Nanobody substitutions against a family 25 glycosyltransferase

The target is a glycosyltransferase family 25 protein from Gammaproteobacteria: MRNLKSIYILSVKGSPRQANFKTFPFKYSFFYAISLDQLDVFDDDASFNKYKRIVRNTEKSCTLSHISIAKDFLGKNHDWLIILEDDAVIVGDFEKLLSSLDNHKFNRPTALIIGHSKTDPRFSIVQRLKQPLYNPFYIGDFRFGKKEVNYIGTVSYILNYPAAQILAKMDRPYWVADDWIEIEKKGINVFHIEENIIYENLDGVSSTGNKVYIRHDIYKKPISNIMSIIYHQVKFFLKEKCHF

The starting nanobody, numbered sequentially like the target, is: QVQLVESGGGLVQAGGSLRLSCAVSGRTAFLRALGWFRQAPGKEREFVAGINTNNGETYVADSAKGRFTISRDNAKNSVYLQMDSLKPEDTALYYCAAGNYASEEKAYNPSGWDYWGQGTQVTVSS

Predicted starting complex, target first:
Amino acid sequence: MRNLKSIYILSVKGSPRQANFKTFPFKYSFFYAISLDQLDVFDDDASFNKYKRIVRNTEKSCTLSHISIAKDFLGKNHDWLIILEDDAVIVGDFEKLLSSLDNHKFNRPTALIIGHSKTDPRFSIVQRLKQPLYNPFYIGDFRFGKKEVNYIGTVSYILNYPAAQILAKMDRPYWVADDWIEIEKKGINVFHIEENIIYENLDGVSSTGNKVYIRHDIYKKPISNIMSIIYHQVKFFLKEKCHF
Amino acid sequence: QVQLVESGGGLVQAGGSLRLSCAVSGRTAFLRALGWFRQAPGKEREFVAGINTNNGETYVADSAKGRFTISRDNAKNSVYLQMDSLKPEDTALYYCAAGNYASEEKAYNPSGWDYWGQGTQVTVSS
């Protein structure tokens, strides 16, 4: 059974980063981020109660933009929504992943995270050791499962139709876009790809301007990274071997 | 939660021009489409023109093609219908409309639009 797919590139109107997609070999649409003067649908009080901080206007725009893409996707009546941000760098076999979705169906609302915004792909092995994959399954040759992580960005992910419906119904969002734990509470099963196939471009070119990203600095904090790996690997072993 | 207020209607001679305005207010971030419909006496409400609020693409009904232009002012949150070369058969009550979903295939159907204004009368004399 063949599944229809919608690919959206989230960008800012007039951004030079749209040129990065001139040779992109898939059918796609640009979606332009919600203007910073249109944020009144965002629930500031609920957001403050949850995060105990003032969420930045660019963070609100990001949440509203991802919800707006879901709303637009429902009008197309396709099976899979694929979102990339305009600073996405494809490092894996994106075409093979999309083809693997043709024969796969989730009956429940599902999100598949295939990208990571907060790390350099050159350090992907450290990331995998710190973020082990629980309850794995396959979509084609790609392993997916649960990871105990949050706030890893929204550079690329995939929603099935029921998951897009859940997001599209949100009238007063209060969460930051990459709060995947909060999104799971809305009834969307969130799974992570074992090896990310998309990363955010960390060279300082972003749709929000000169935003400074915290990079994984393995060379400056080697002991902290080793201890984190040990902690997560021990936890993973106990959880998998103890069958709780 | 979205309000639409039309203005700019009136009486004009055939061959003349009018510019309709629609002020859009409320929680508008999730609107995907803005447009104009019209209803002449004894006729059904018909689509005139629409615009996608995200990418700016426009759609104009065949009866208005080449004569009417839809445009949008993002700063004023307003949508406009420039009507040129007006004919007596353009006489109708013109409605501003807004929708939560953009679909070219459903644009002609009034049921695909979620919010409506009160209408502004356009009368074209011969």

All structures and binding outcomes here are predictions from modelled complexes, not measurements.

What happens with Lys106Asn and Trp113Tyr, at two CDR3 positions that have no steady contact with the target? The candidate comes out behind in the prediction, and the starting design remains the template. No reliable binding arrangement emerges, and the contacts do not explain why.

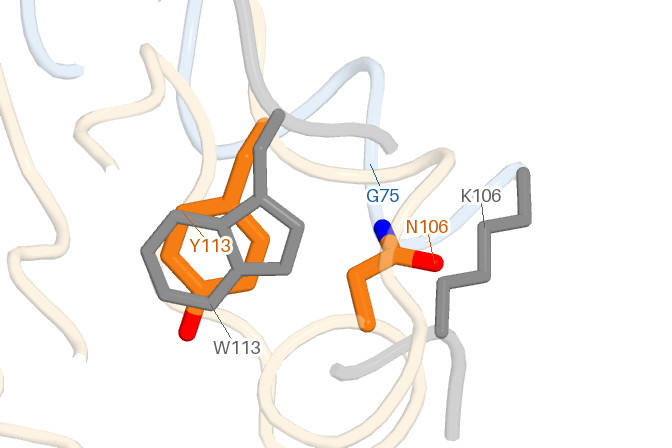
Lys106Asn and Trp113Tyr with target Gly75; close-ups show old side chains in gray, new ones in orange and target residues in blue. These views use one predicted model apiece and draw its polar contacts as dashes; the discussion ignores those that don't recur across predictions.

How does Lys106Asn fare alongside Arg32Leu and Tyr108Arg? Arg32 in CDR1 only grazes target Phe31, Ile34, Ser68 and Asp72, while Lys106 and Tyr108 make no lasting contact. Computed binding goes up, and this becomes the template. Leu32 settles against target Phe31, Ser68, Lys71 and Asp72, Asn106 hydrogen-bonds to the backbone of target Gly75, and Arg108 stays clear. A compact nonpolar residue may suit the surface beside Phe31, though no substitution can be credited alone.

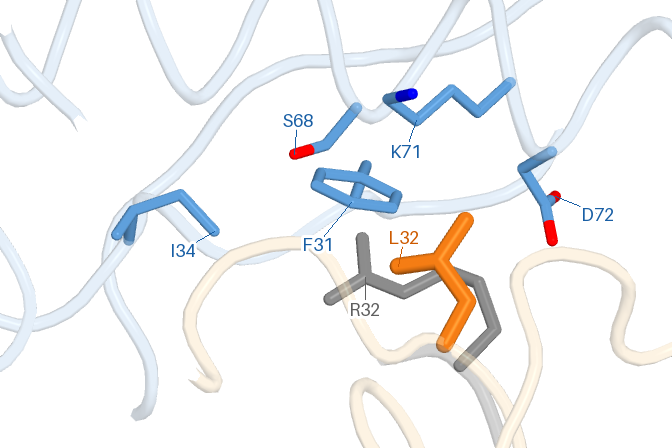
Arg32Leu with target Phe31, Ile34, Ser68, Lys71 and Asp72.

What about Arg27Lys with Phe30Tyr in CDR1? Arg27 rests on target Asp40 and Val41, and Phe30 lies against target Val41, Leu64, Ile67, Lys71, Asp171 and Pro173. The modelled interface deteriorates sharply, and the template stays. The candidate's placement is uncertain, but an added hydroxyl may fit poorly in that largely hydrophobic pocket.

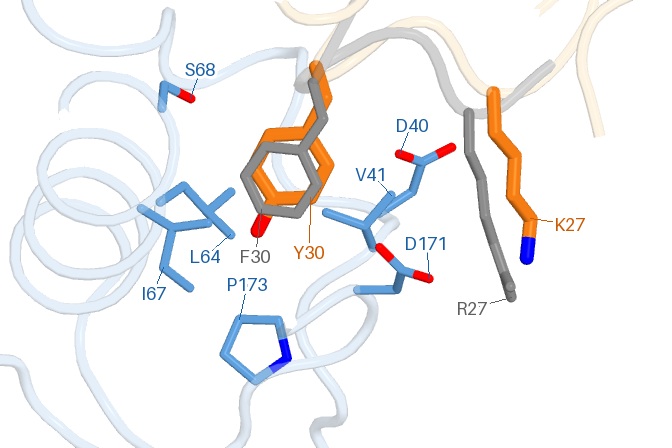
Phe30Tyr and Arg27Lys with target residues including Asp40, Val41, Leu64, Ile67 and Pro173.

What does Asn100Pro do in CDR3, where the asparagine leans on target Lys71? Computed binding goes down, so the substitution is set aside. Proline only brushes Lys71, and it may give up that contact with nothing in return.

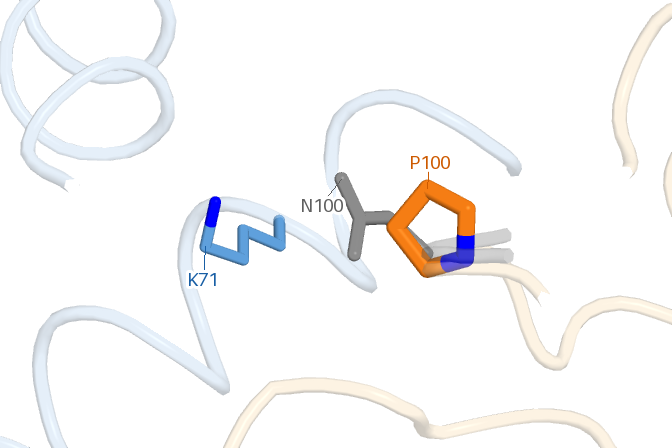
Asn100Pro with target Lys71.

Does Ala107Ile matter, at a CDR3 position with no steady target contact? It comes out behind in the prediction and is dropped. Isoleucine makes no contact either, while binder Arg27 loses its packing with target Asp40, so the effect is probably indirect.

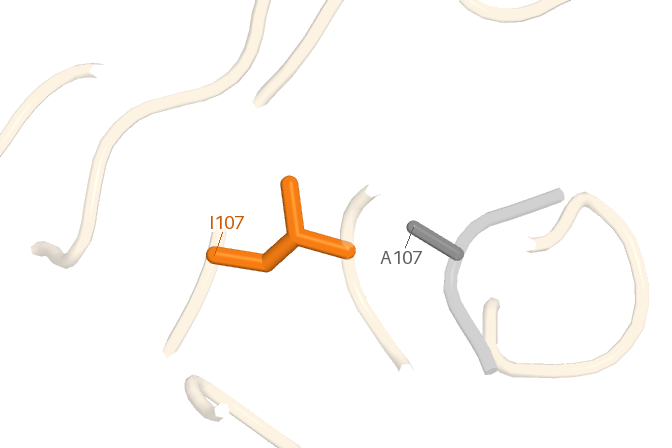
Ala107Ile, with no target residue near enough to draw.

What if Asn100Pro comes with Ala102Ser? Asn100 touches target Lys71, and Ala102 just reaches target Asp72. The modelled interface improves greatly, giving a new template. Ser102 hydrogen-bonds to Asp72 through both backbone and side chain, and binder Tyr101 gains contact with Lys71. Since proline alone is unfavorable, the gain points to serine, whose small hydroxyl suits a carboxylate, although the two may cooperate.

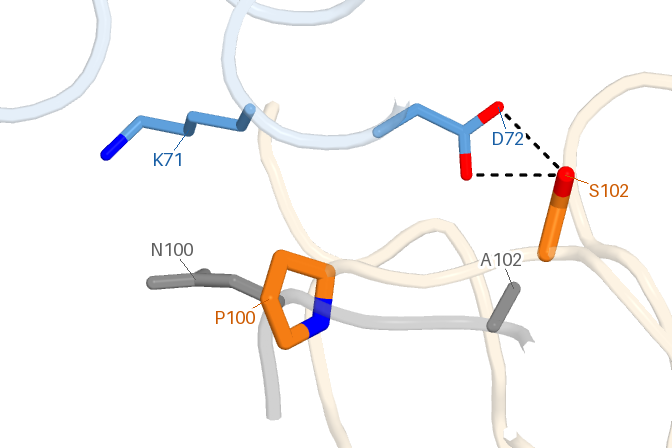
Asn100Pro and Ala102Ser with target Lys71 and Asp72.

How does Trp113Tyr do by itself, given that the tryptophan has no lasting contact with the target? It comes out ahead in the prediction and joins the template. Tyr113 also stays off the target, and binder Asn106 loses its packing on target Gly75, so the contacts leave this gain unexplained.

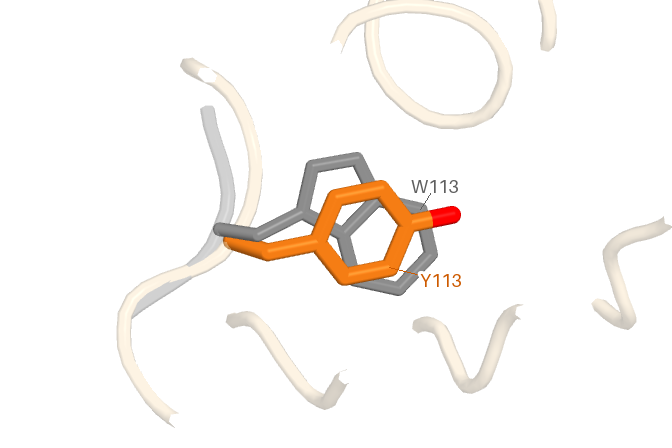
Trp113Tyr, with no target residue near enough to draw.

What follows from Gly26Asp, Thr28Gln and Pro100Ser together? Gly26 skims target Asp40, Thr28 hydrogen-bonds to target Gln38, and Pro100 lightly touches target Lys71 and Asp72. Computed binding goes down steeply, and none is kept. Asp26 makes no steady contact, Gln28 loses the hydrogen bond, and Ser100 remains peripheral. Binder Phe30 and Tyr101 also lose packing with target Pro173 and Lys71, respectively. Repulsion from Asp40 or altered loop shapes could contribute.

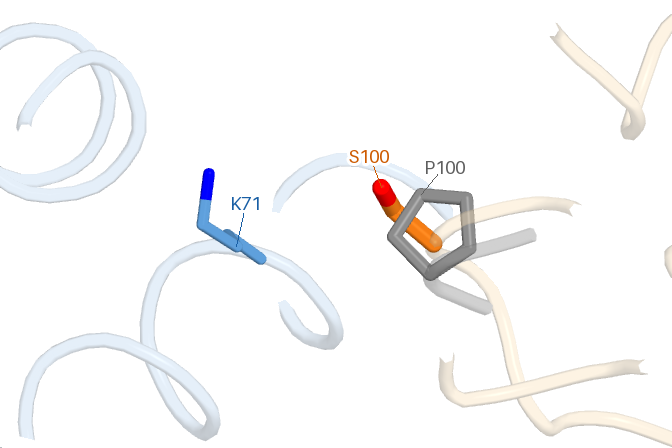
Pro100Ser with target Lys71.

How do Phe30His, Asn55Gly and Ser102Asp fare? Phe30 fills its pocket, Asn55 in CDR2 rests on target Tyr32, and Ser102 bonds to target Asp72. The candidate comes out far behind in the prediction and is discarded. It has no dependable placement on the target. A more polar ring in the pocket and a negative charge facing Asp72 are both plausible causes.

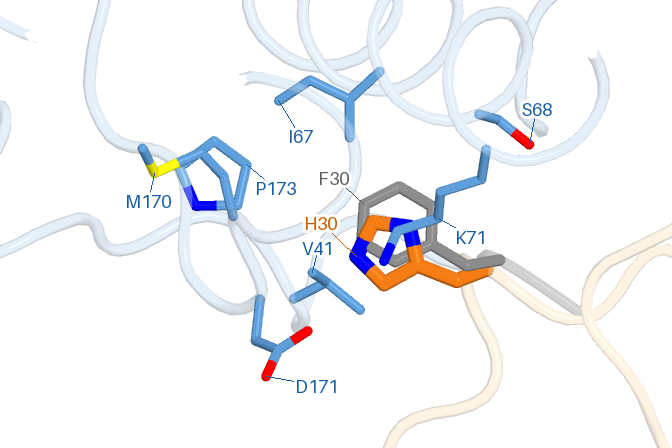
Phe30His, laid onto the earlier design's pose, with target residues including Val41, Ile67, Lys71 and Pro173.

What does Thr28Ile do, replacing the residue that hydrogen-bonds to target Gln38? Computed binding holds about level, and the template keeps threonine. Isoleucine only grazes Gln38, suggesting that this bond is dispensable and that its loss alone does not explain the earlier result with Gln28.

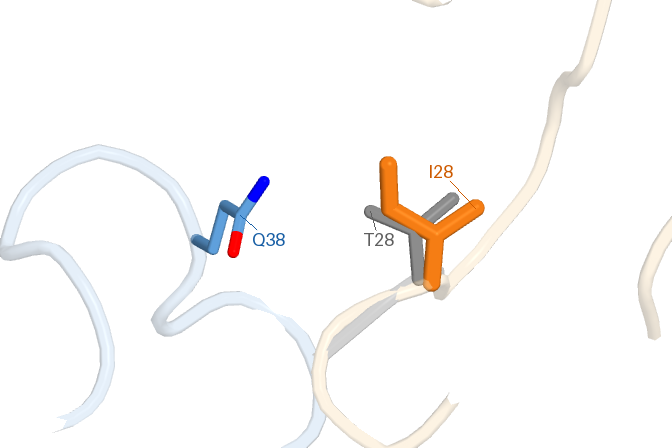
Thr28Ile with target Gln38.

What about Ser102Tyr, where serine bonds to target Asp72 through backbone and side chain? The modelled interface deteriorates, so serine stays. Tyrosine keeps the backbone bond, lies against target Phe31 and hydrogen-bonds to the backbone of target Tyr32. However, the side-chain bond to Asp72 disappears, and binder Arg27 and Thr28 lose contacts. The new reach apparently cannot make up for these losses.

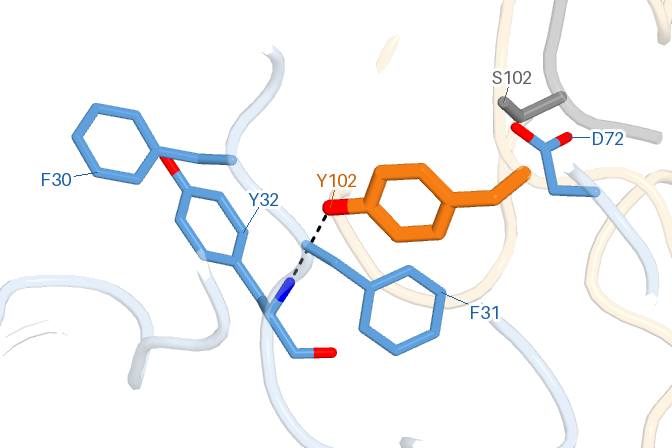
Ser102Tyr with target Phe30, Phe31, Tyr32 and Asp72.

How does Arg27Lys behave alone? The arginine lies against target Asp40, Val41 and Arg172, despite sharing the last one's charge. Computed binding goes down, and arginine is retained. Lysine keeps only the Val41 packing while still sitting near Arg172, and binder Phe30 loses target Pro173. Arginine's longer, flat-ended side chain probably offers something that charge alone does not.

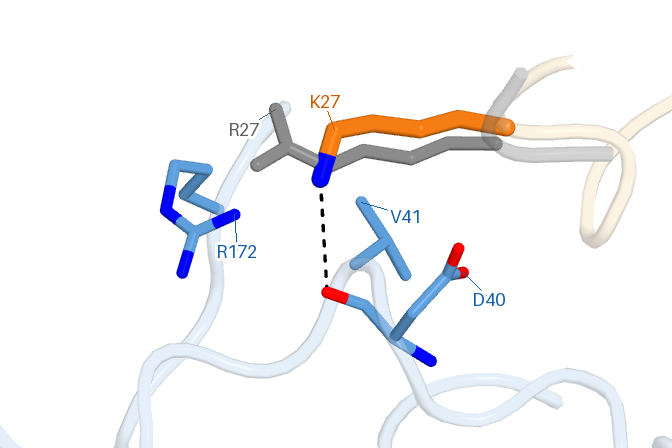
Arg27Lys with target Asp40, Val41 and Arg172.

What comes of Phe30Gln, Asn55Tyr and Ser102Asn, whose original residues meet the target's hydrophobic pocket, Tyr32 and Asp72, respectively? The modelled interface deteriorates badly, and the template stands. The nanobody shifts, with Tyr55 spreading over target Lys13, Tyr32 and Ser35. Gln30 hydrogen-bonds to target Lys71 but leaves most of the pocket, Asn102 holds Asp72 by a backbone bond without the side-chain one, and binder Arg27 loses its packing. Added CDR2 contact seems a poor trade for these anchors.

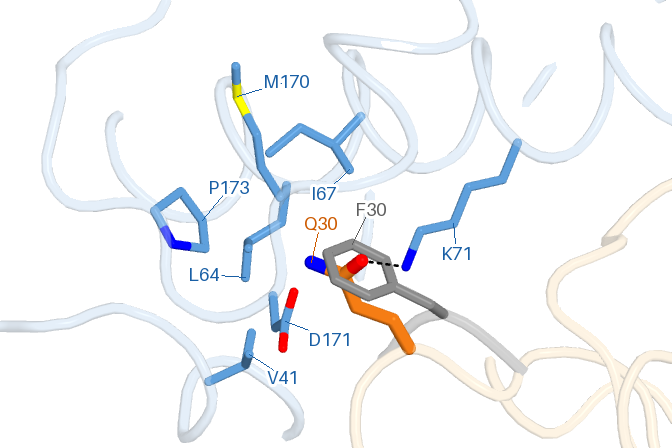
Phe30Gln with target residues including Val41, Leu64, Ile67, Lys71 and Pro173.

What happens with Asn55Gly and Ser103Gly, where Asn55 rests on target Tyr32 and Ser103 brushes target Asp72? The pair comes out behind in the prediction and is not adopted. Gly55 only skims target Lys13 and Tyr32, and Gly103 has no steady contact. Lost packing or greater loop flexibility may be responsible.

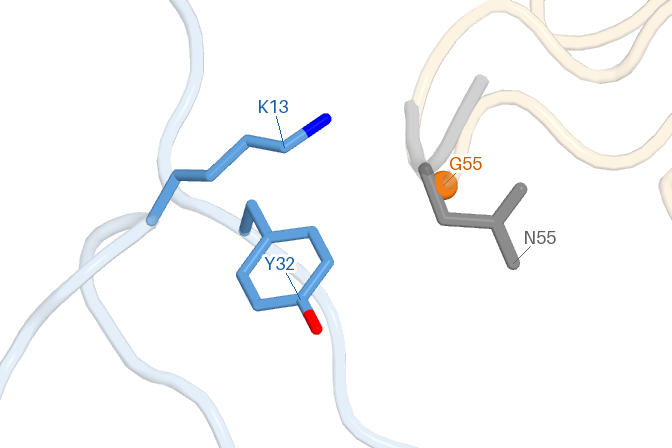
Asn55Gly with target Lys13 and Tyr32.

And what of Tyr101Leu with Ser103Tyr? Tyr101 lies across target Lys71, Leu74 and Gly75, while Ser103 just touches target Asp72. Computed binding goes down by a wide margin, leaving the template unchanged. Leu101 keeps only Gly75, and Tyr103 reaches target Lys76. Leucine probably cannot cover the helix as the ring does, though the bulk at 103 may also hurt.

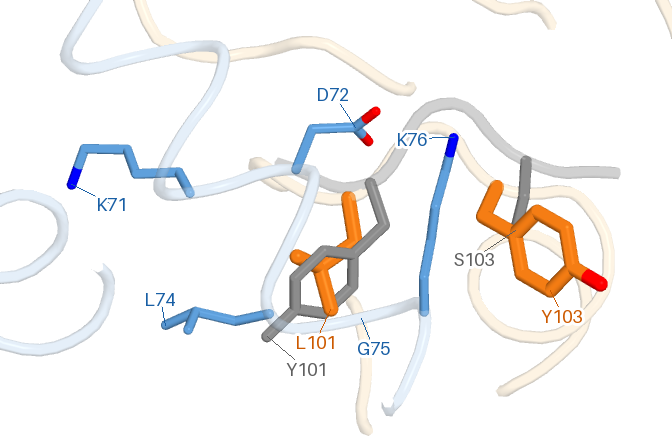
Tyr101Leu and Ser103Tyr with target Lys71, Asp72, Leu74, Gly75 and Lys76.

The best design overall carries Arg32Leu, Asn100Pro, Ala102Ser, Lys106Asn, Tyr108Arg and Trp113Tyr, and comes out far ahead of the start in the prediction, with a confidently modelled interface: QVQLVESGGGLVQAGGSLRLSCAVSGRTAFLLALGWFRQAPGKEREFVAGINTNNGETYVADSAKGRFTISRDNAKNSVYLQMDSLKPEDTALYYCAAGPYSSEENARNPSGYDYWGQGTQVTVSS

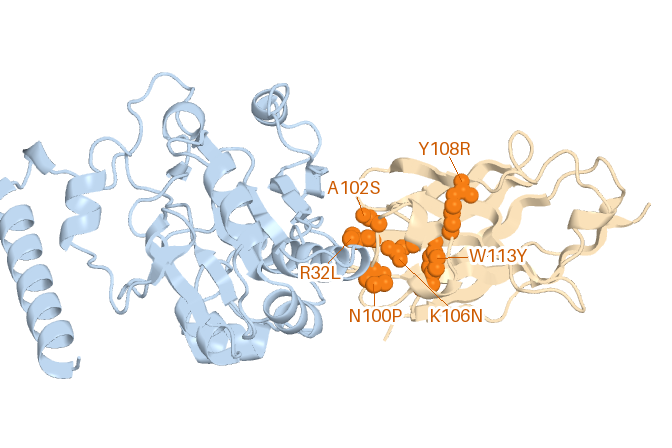
The final complex, with the target in pale blue, the binder in pale orange and side chains that differ from the start as orange spheres.

The predictions favor a binder that grips the target helix running from Leu64 to Gly75. That means phenylalanine at binder position 30 in the pocket around Val41, Leu64, Ile67 and Pro173, tyrosine at 101 across Lys71, Leu74 and Gly75, and a small hydrogen-bond donor, serine, at 102 facing Asp72. In support, they favor arginine at 27 along target Asp40 and Val41, leucine at 32 beside target Phe31, asparagines at 54 and 55 by target Tyr32, and asparagine at 106 by target Gly75. Position 28 tolerates isoleucine, while proline at 100 appears in an improved design only alongside Ser102.

The predictions argue against lysine at 27, isoleucine at 107 and tyrosine at 102. More polar residues at 30, a negative charge at 102, glycine at 55 and leucine at 101 also look best avoided, although each is tested only in combination.